# Reading the interface between a minibinder and a PhiE125 gp8 family phage protein

The binder covers a surface of helices and neighboring loops on a PhiE125 gp8 family phage protein from Alphaproteobacteria, where aliphatic and aromatic side chains lie among serines, threonines and a few basic residues.

Target sequence: MAVTISQQEGLPTAYPATPTGATTSASAAKVIWDRIEARCAHRWTARQVTWIVEGEGEWTPPLAPATITSAEVWESHAWTATTLNPSALGGFELPGDGPYRFTATVGGGEVPPAVAKAFVRLAEYIFAASEMPAGASKHSLSIGDAITRDTTRNPAWLARAMDYSGAADLLRPYRSL

The starting minibinder has 79 residues: SEEERRRREFERRLEELQRAYERARNREEYKRLLERVERQFDELLEFLRQLERWSEEEYILFTQFFFLLNRVFPAYKSQ

Computed backbone of the complex, before any changes:
């Protein structure tokens, strides 16, 4: 069995349309996707990924969807282009110990309804956590004070928002193992 | 440290943006504010991505900036 030694993800270069029901700016949506994708072995925002892999045998990209655009093996002190053979198990069959270097485009595709709902729930939770109900006085938006009291003293609050919003339950089919 | 200097600059920018939000009175002011907040939030994200780890102060800064963005956007849309 081949083993992934390193994974280097580039920054997303394309984002899905903001799910229906989420009123979120484009900049805020980047954060919400990042939080969702941190819990998943799936990417809906598109990016380039580079993997270093060692070992002979079966290898499956740790992230989906992935399209390998370059495959190299380390031979004679250099990276040399090599051919990837598909496996019957849906991954690739590596003929030698490597190491290998794979470059892929990762992410994109349709956003499943459950993921879209997770996005909306997380966005709603974040807005509620900001303590900005409709009609709130601008003076009561001494933003640092309100935010600090409720959310900012817990460095893990954003990670927990995935659980408390119910978004994490919707992502179970896609989560990292 | 250079990272601390940059963090404090973003903290000053955030304070300015928060005061601008408190003063905004019409659609055009909210529109200009939203553009400023989005631009500076994107710059903050770039700064934070360069860090190996976020300190607690950087996480608080991110959270406050992010919450401001999430308040300004609906306020603009409601005009």
């Amino acid at each position: 069995m081949a083993v992934t030694i390193s994974q280097q993800e580039g920054l997303p270069t394309a984002y899905p349309a903001t799910p229906t029901g989420a009123t979120t700016s484009a900049s805020a949506a980047k954060v919400i996707w990042d939080r969702i994708e941190a819990r998943c072995a799936h990417r809906w925002t598109a990016r380039q990924v580079t993997w270093i892999v060692e070992g002979e045998g079966e290898w499956t990209p740790p992230l989906a969807p992935a399209t390998i655009t370059s495959a190299e093996v380390w031979e004679s002190h250099a990276w040399t282009a090599t051919t990837l053979n598909p496996s019957a198990l849906g991954g690739f069959e590596l003929p030698g110990d490597g190491p290998y270097r794979f470059t892929a485009t990762v992410g994109g595709g349709e956003v499943p309804p459950a993921v879209a709902k997770a996005f909306v729930r997380l966005a709603e939770y974040i807005f509620a956590a900001s303590e900005m109900p409709a009609g709130a006085s601008k003076h009561s938006l001494s933003i640092g004070d309100a935010i600090t009291r409720d959310t900012t003293r817990n460095p893990a609050w954003l990670a927990r928002a995935m659980d408390y919003s119910g978004a994490a339950d919707l992502l179970r089919p896609y989560r990292s193992l | 440290s250079e990272e601390e200097r940059r963090r404090r600059e973003f903290e000053r920018r955030l304070e300015e943006l928060q005061r601008a939000y408190e003063r905004a009175r019409n659609r055009e002011e909210y529109k200009r504010l939203l553009e400023r907040v989005e631009r500076q939030f994107d710059e903050l994200l770039e700064f934070l991505r360069q860090l190996e780890r976020w300190s607690e102060e950087e996480y608080i800064l991110f959270t406050q900036f992010f919450f401001l963005l999430n308040r300004v956007f609906p306020a603009y849309k409601s005009q």

Binder helix 2 lies against target S27, K30 and V31, while helix 3 covers T23 to V31, I126 to M132 and T152 to L158. All structures and binding effects here are computed predictions, not measurements. Each step makes one substitution in the template, the best design so far.

## T63V

T63, in binder helix 3, touches target T152 and hydrogen-bonds to W157. The valine variant is predicted to bind worse. The pose shifts and only packing against W157 remains here, suggesting that the hydroxyl matters.

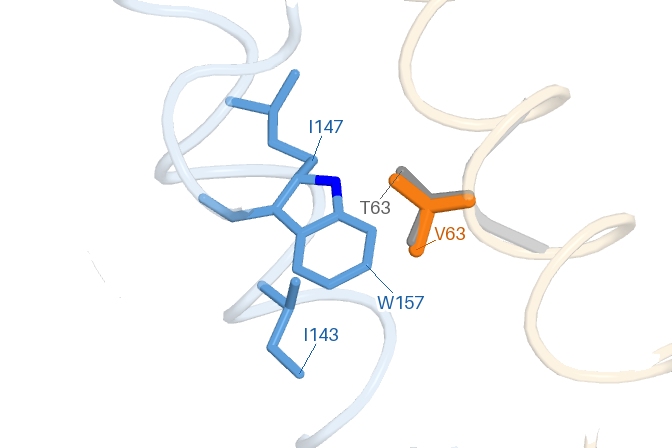
T63V near target I143, I147 and W157, with the old binder overlaid on the new pose, the old side chain gray, the new orange and target residues blue. Each close-up shows one of several predicted models, with close polar atoms joined by dashes; only those that persist from model to model count as bonds in the text.

## F73L

F73, further along helix 3, rests on target loop residues T23, T24 and S25. Set against the template, the leucine variant is inferior in predicted binding. It reaches the same residues, but probably covers them less well than a flat ring.

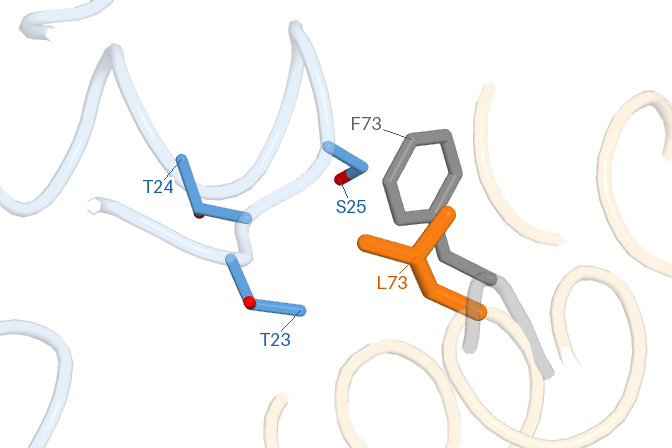
F73L beside target T23, T24 and S25.

## R49M

R49, in helix 2, leans on target L11. With methionine, the modelled complex seems more loosely bound. The binder shifts and M49 only grazes target L11 and R153, so arginine's reach or charge may matter.

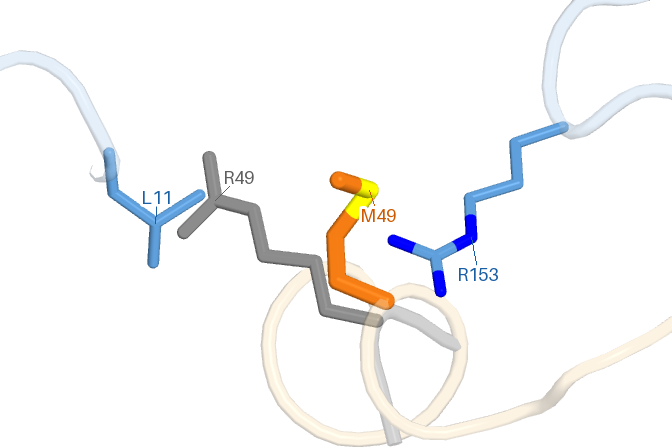
R49M near target L11 and R153, overlaid in the new pose.

## L68F

L68, in helix 3, has no steady target contact. The phenylalanine variant is about the same as the template in predicted binding, and is not kept. Contacts change elsewhere, but F68 also finds no steady partner, which may explain the tie.

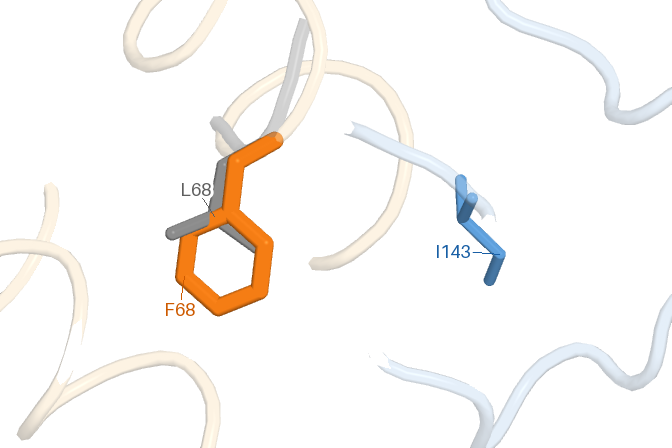
L68F near target I143.

## F73E

Glutamate replaces the binder ring lying on target T23 to S25. This variant is predicted to bind far worse. It cannot be placed reliably; presumably a carboxylate is a poor substitute for broad nonpolar packing.

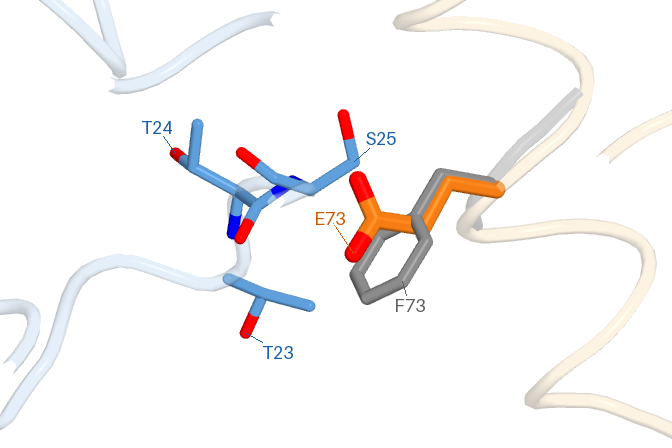
F73E overlaid on the earlier pose, with target T23, T24 and S25.

## N70D

N70, in helix 3, brushes target A28, I126 and F127. Compared with the template, the aspartate variant has greatly inferior predicted binding. No dependable pose emerges, but since the shape hardly changes, charge beside nonpolar residues is the likely cost.

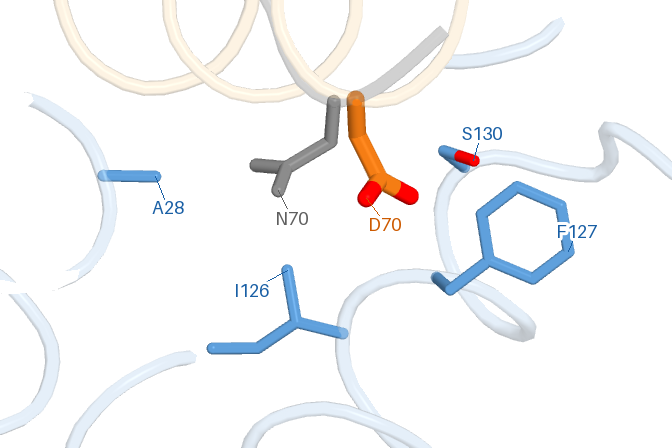
N70D overlaid on the earlier pose, with target A28, I126, F127 and S130.

## L69F

L69, in helix 3, sits against target S27 and A28. With phenylalanine, the modelled complex seems much more loosely bound. Its geometry is uncertain, though a ring may be too bulky so near the target helix.

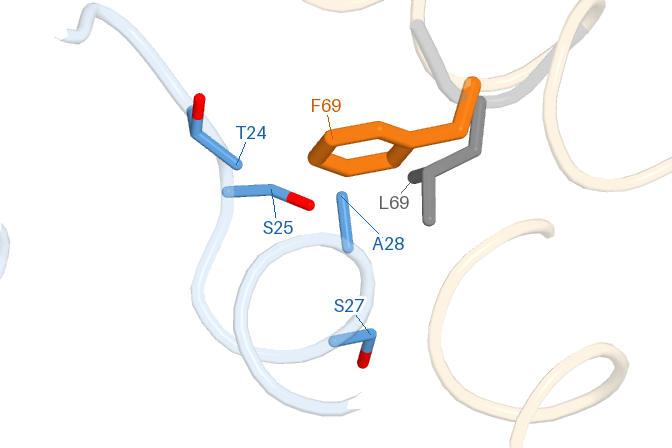
L69F overlaid on the earlier pose, with target T24, S25, S27 and A28.

## Y21F

Y21, in binder helix 1, makes no lasting target contact. The phenylalanine variant is computed to bind much like the template, so tyrosine stays. The pose shifts, but F21 remains unengaged, suggesting that the hydroxyl contributes little.

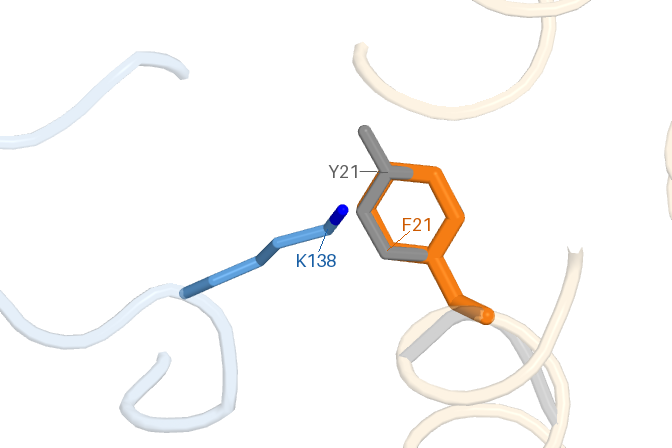
Y21F near target K138, overlaid in the new pose.

## F73T

Threonine replaces the binder phenylalanine covering target T23 to S25. The predicted interface is far worse, and the binder's placement is unreliable. Taken with leucine and glutamate, this suggests a need for both size and hydrophobicity.

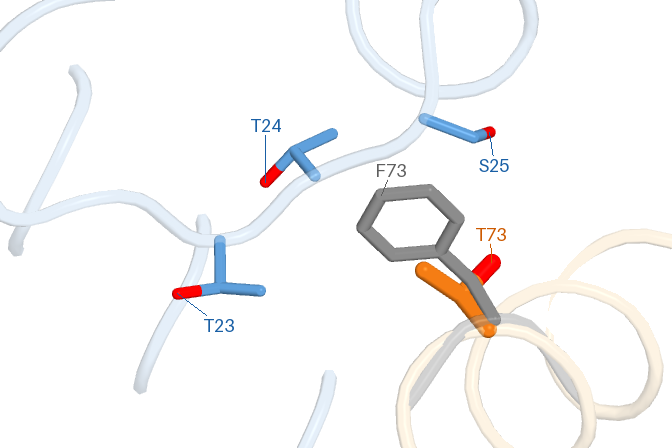
F73T overlaid on the earlier pose, with target T23, T24 and S25.

## I60R

I60, in helix 3, contacts target T152. Against the template, still the starting design, the arginine variant is superior in predicted binding and takes its place. R60 itself only skims target L141, but the pose shifts, bringing binder W54 onto target R153 and binder F62 onto target P155. The gain may come from this reseating.

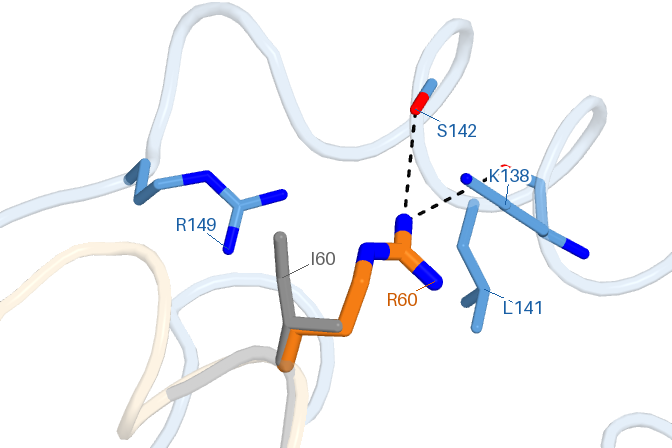
I60R near target K138, L141, S142 and R149, overlaid in the new pose.

## R49Y

Binder R49, still against target L11, becomes tyrosine. The modelled complex seems more loosely bound. Y49 makes only glancing contact with target L11, V31, D34 and R153; the rigid ring probably cannot settle as arginine does.

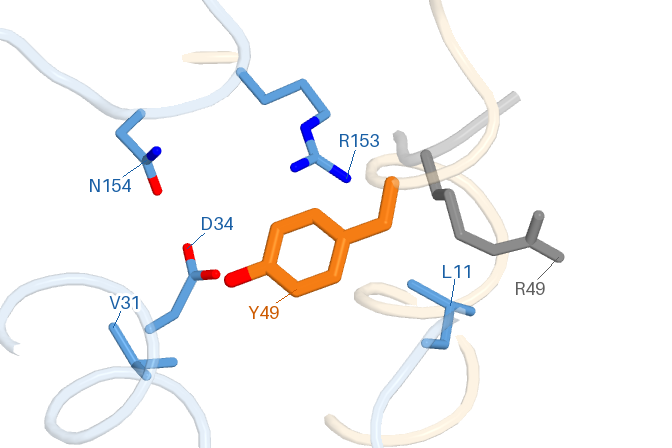
R49Y among target L11, V31, D34, R153 and N154.

## P74A

P74, late in helix 3, touches target F127. The alanine variant is predicted to be a stronger binder and becomes the template, retaining I60R. A74 scarcely reaches target E131, while binder N70 trades packing against target I126 for a hydrogen bond to S130. Removing proline may relax the helix and position N70 better.

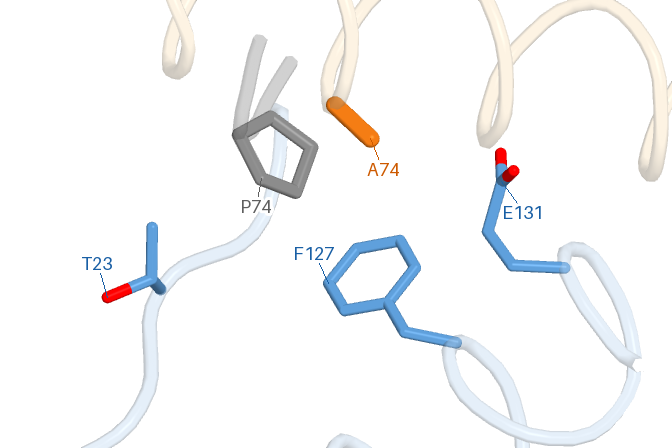
P74A near target T23, F127 and E131.

## E38R

E38, in helix 2, hydrogen-bonds to the backbone of target A26 and touches S27. The arginine variant is predicted to bind far worse, with no trustworthy pose. A carboxylate suits the exposed amides at the start of a helix, whereas arginine probably loses that interaction and may repel target K30.

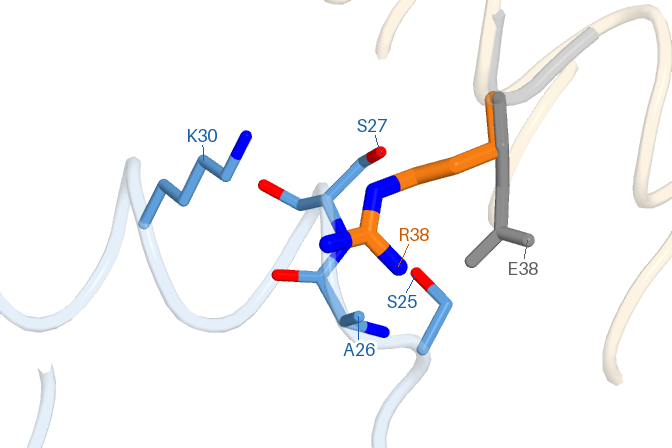
E38R overlaid on the earlier pose, with target S25, A26, S27 and K30.

## R60D

Binder R60 has no steady target contact in this template. With aspartate, predicted binding is inferior. D60 has no steady partner either, so the contacts do not explain the loss.

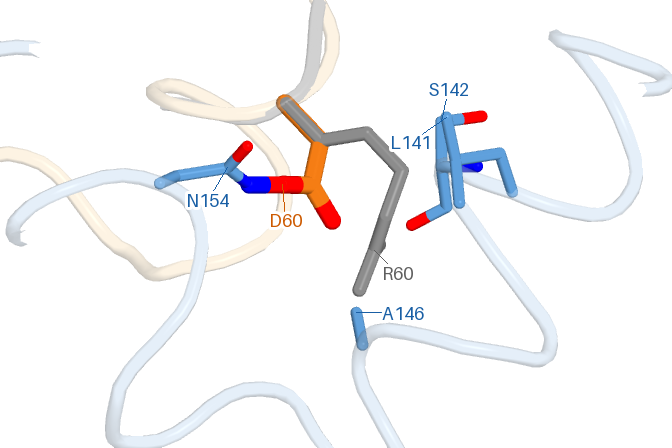
R60D near target L141, S142, A146 and N154, overlaid in the new pose.

## N70S

Binder N70 now lies against target F127 and hydrogen-bonds to S130. With serine, the modelled complex seems far more loosely bound. The pose shifts and S70 only brushes target I126 and S130. Since aspartate also fares badly, both the length and the neutral amide of asparagine appear important.

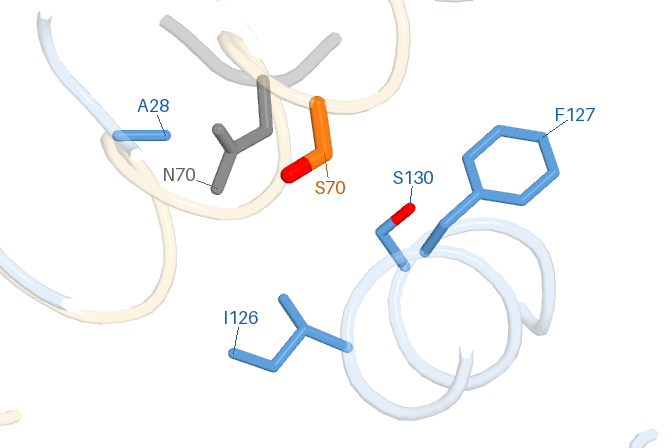
N70S among target A28, I126, F127 and S130.

## R49D

Aspartate replaces the binder arginine resting on target L11. The variant is predicted to be a much weaker binder than the template. The pose shifts, yet the L11 contact survives, so that contact alone cannot explain it. Charge may contribute, since reversing it costs more than either neutral replacement.

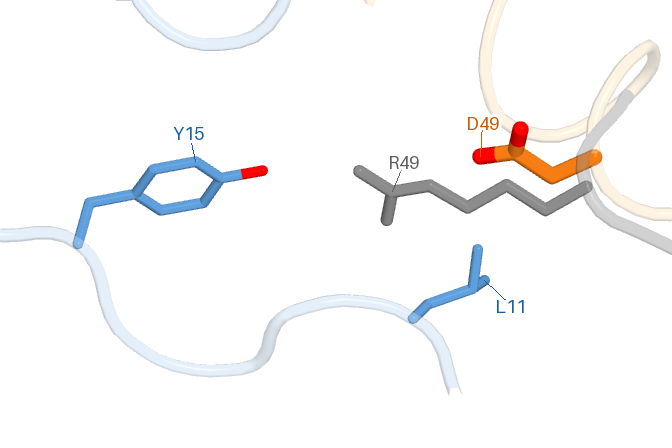
R49D near target L11 and Y15.

## Y59D

Y59, early in helix 3, lies against target P155. The aspartate variant is predicted to bind better and becomes the template. D59 keeps that contact, while in the adjoining binder loop the E52 backbone gains a hydrogen bond to target R153 and W54 meets target N154. A smaller, acidic side chain may let the loop approach this basic stretch more closely.

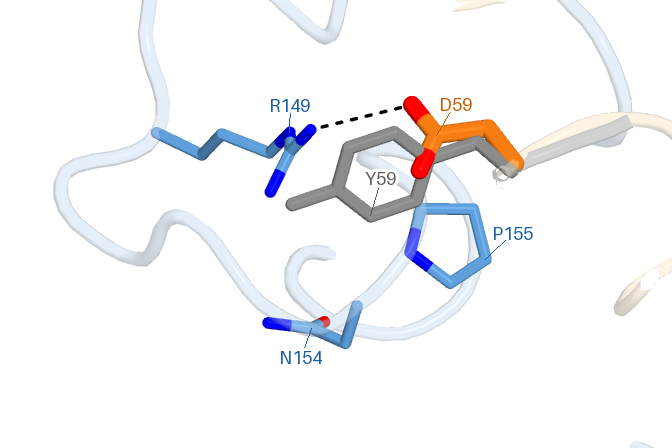
Y59D near target R149, N154 and P155, overlaid in the new pose.

## Y59D, I60R and P74A together

The best design carries these three substitutions and is predicted to bind far better than the start, with a confidently modelled interface.

Final sequence: SEEERRRREFERRLEELQRAYERARNREEYKRLLERVERQFDELLEFLRQLERWSEEEDRLFTQFFFLLNRVFAAYKSQ

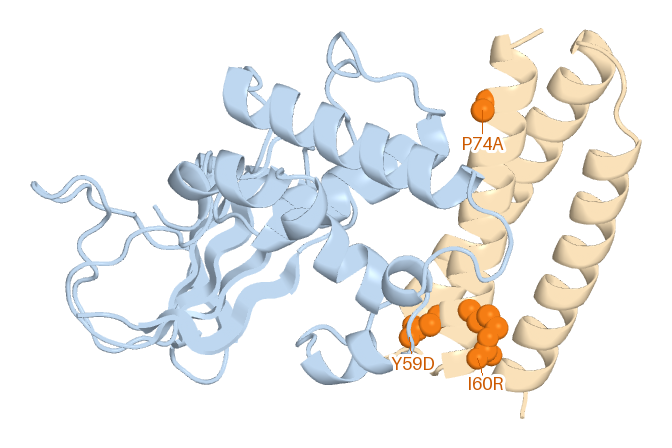
The final complex, with the target pale blue, the binder pale orange and the changed side chains as orange spheres.

The predictions favor a hydrophobic face on binder helix 3. F62, F66 and F67 cover the target surface around V31, I126, A129 and W157, although their roles are not tested by substitution. Position 73 does best with a large aromatic over target T23 to S25, and position 69 prefers leucine to a ring. Within this face, neutral hydrogen-bonding side chains are favored: T63 for target W157 and N70 for target S130.

On helix 2, the models favor glutamate over arginine at 38 and arginine at 49, with D42 forming a salt bridge to target K30. Aspartate at 59, arginine at 60 and alanine at 74 seem to help indirectly, by seating the binder's W54 loop against target T152 to P155 and by positioning N70. The changes to avoid most, as predicted, are charge reversal at 38 or 49, a ring at 69, an acidic or shortened residue at 70, and a small polar or acidic one at 73.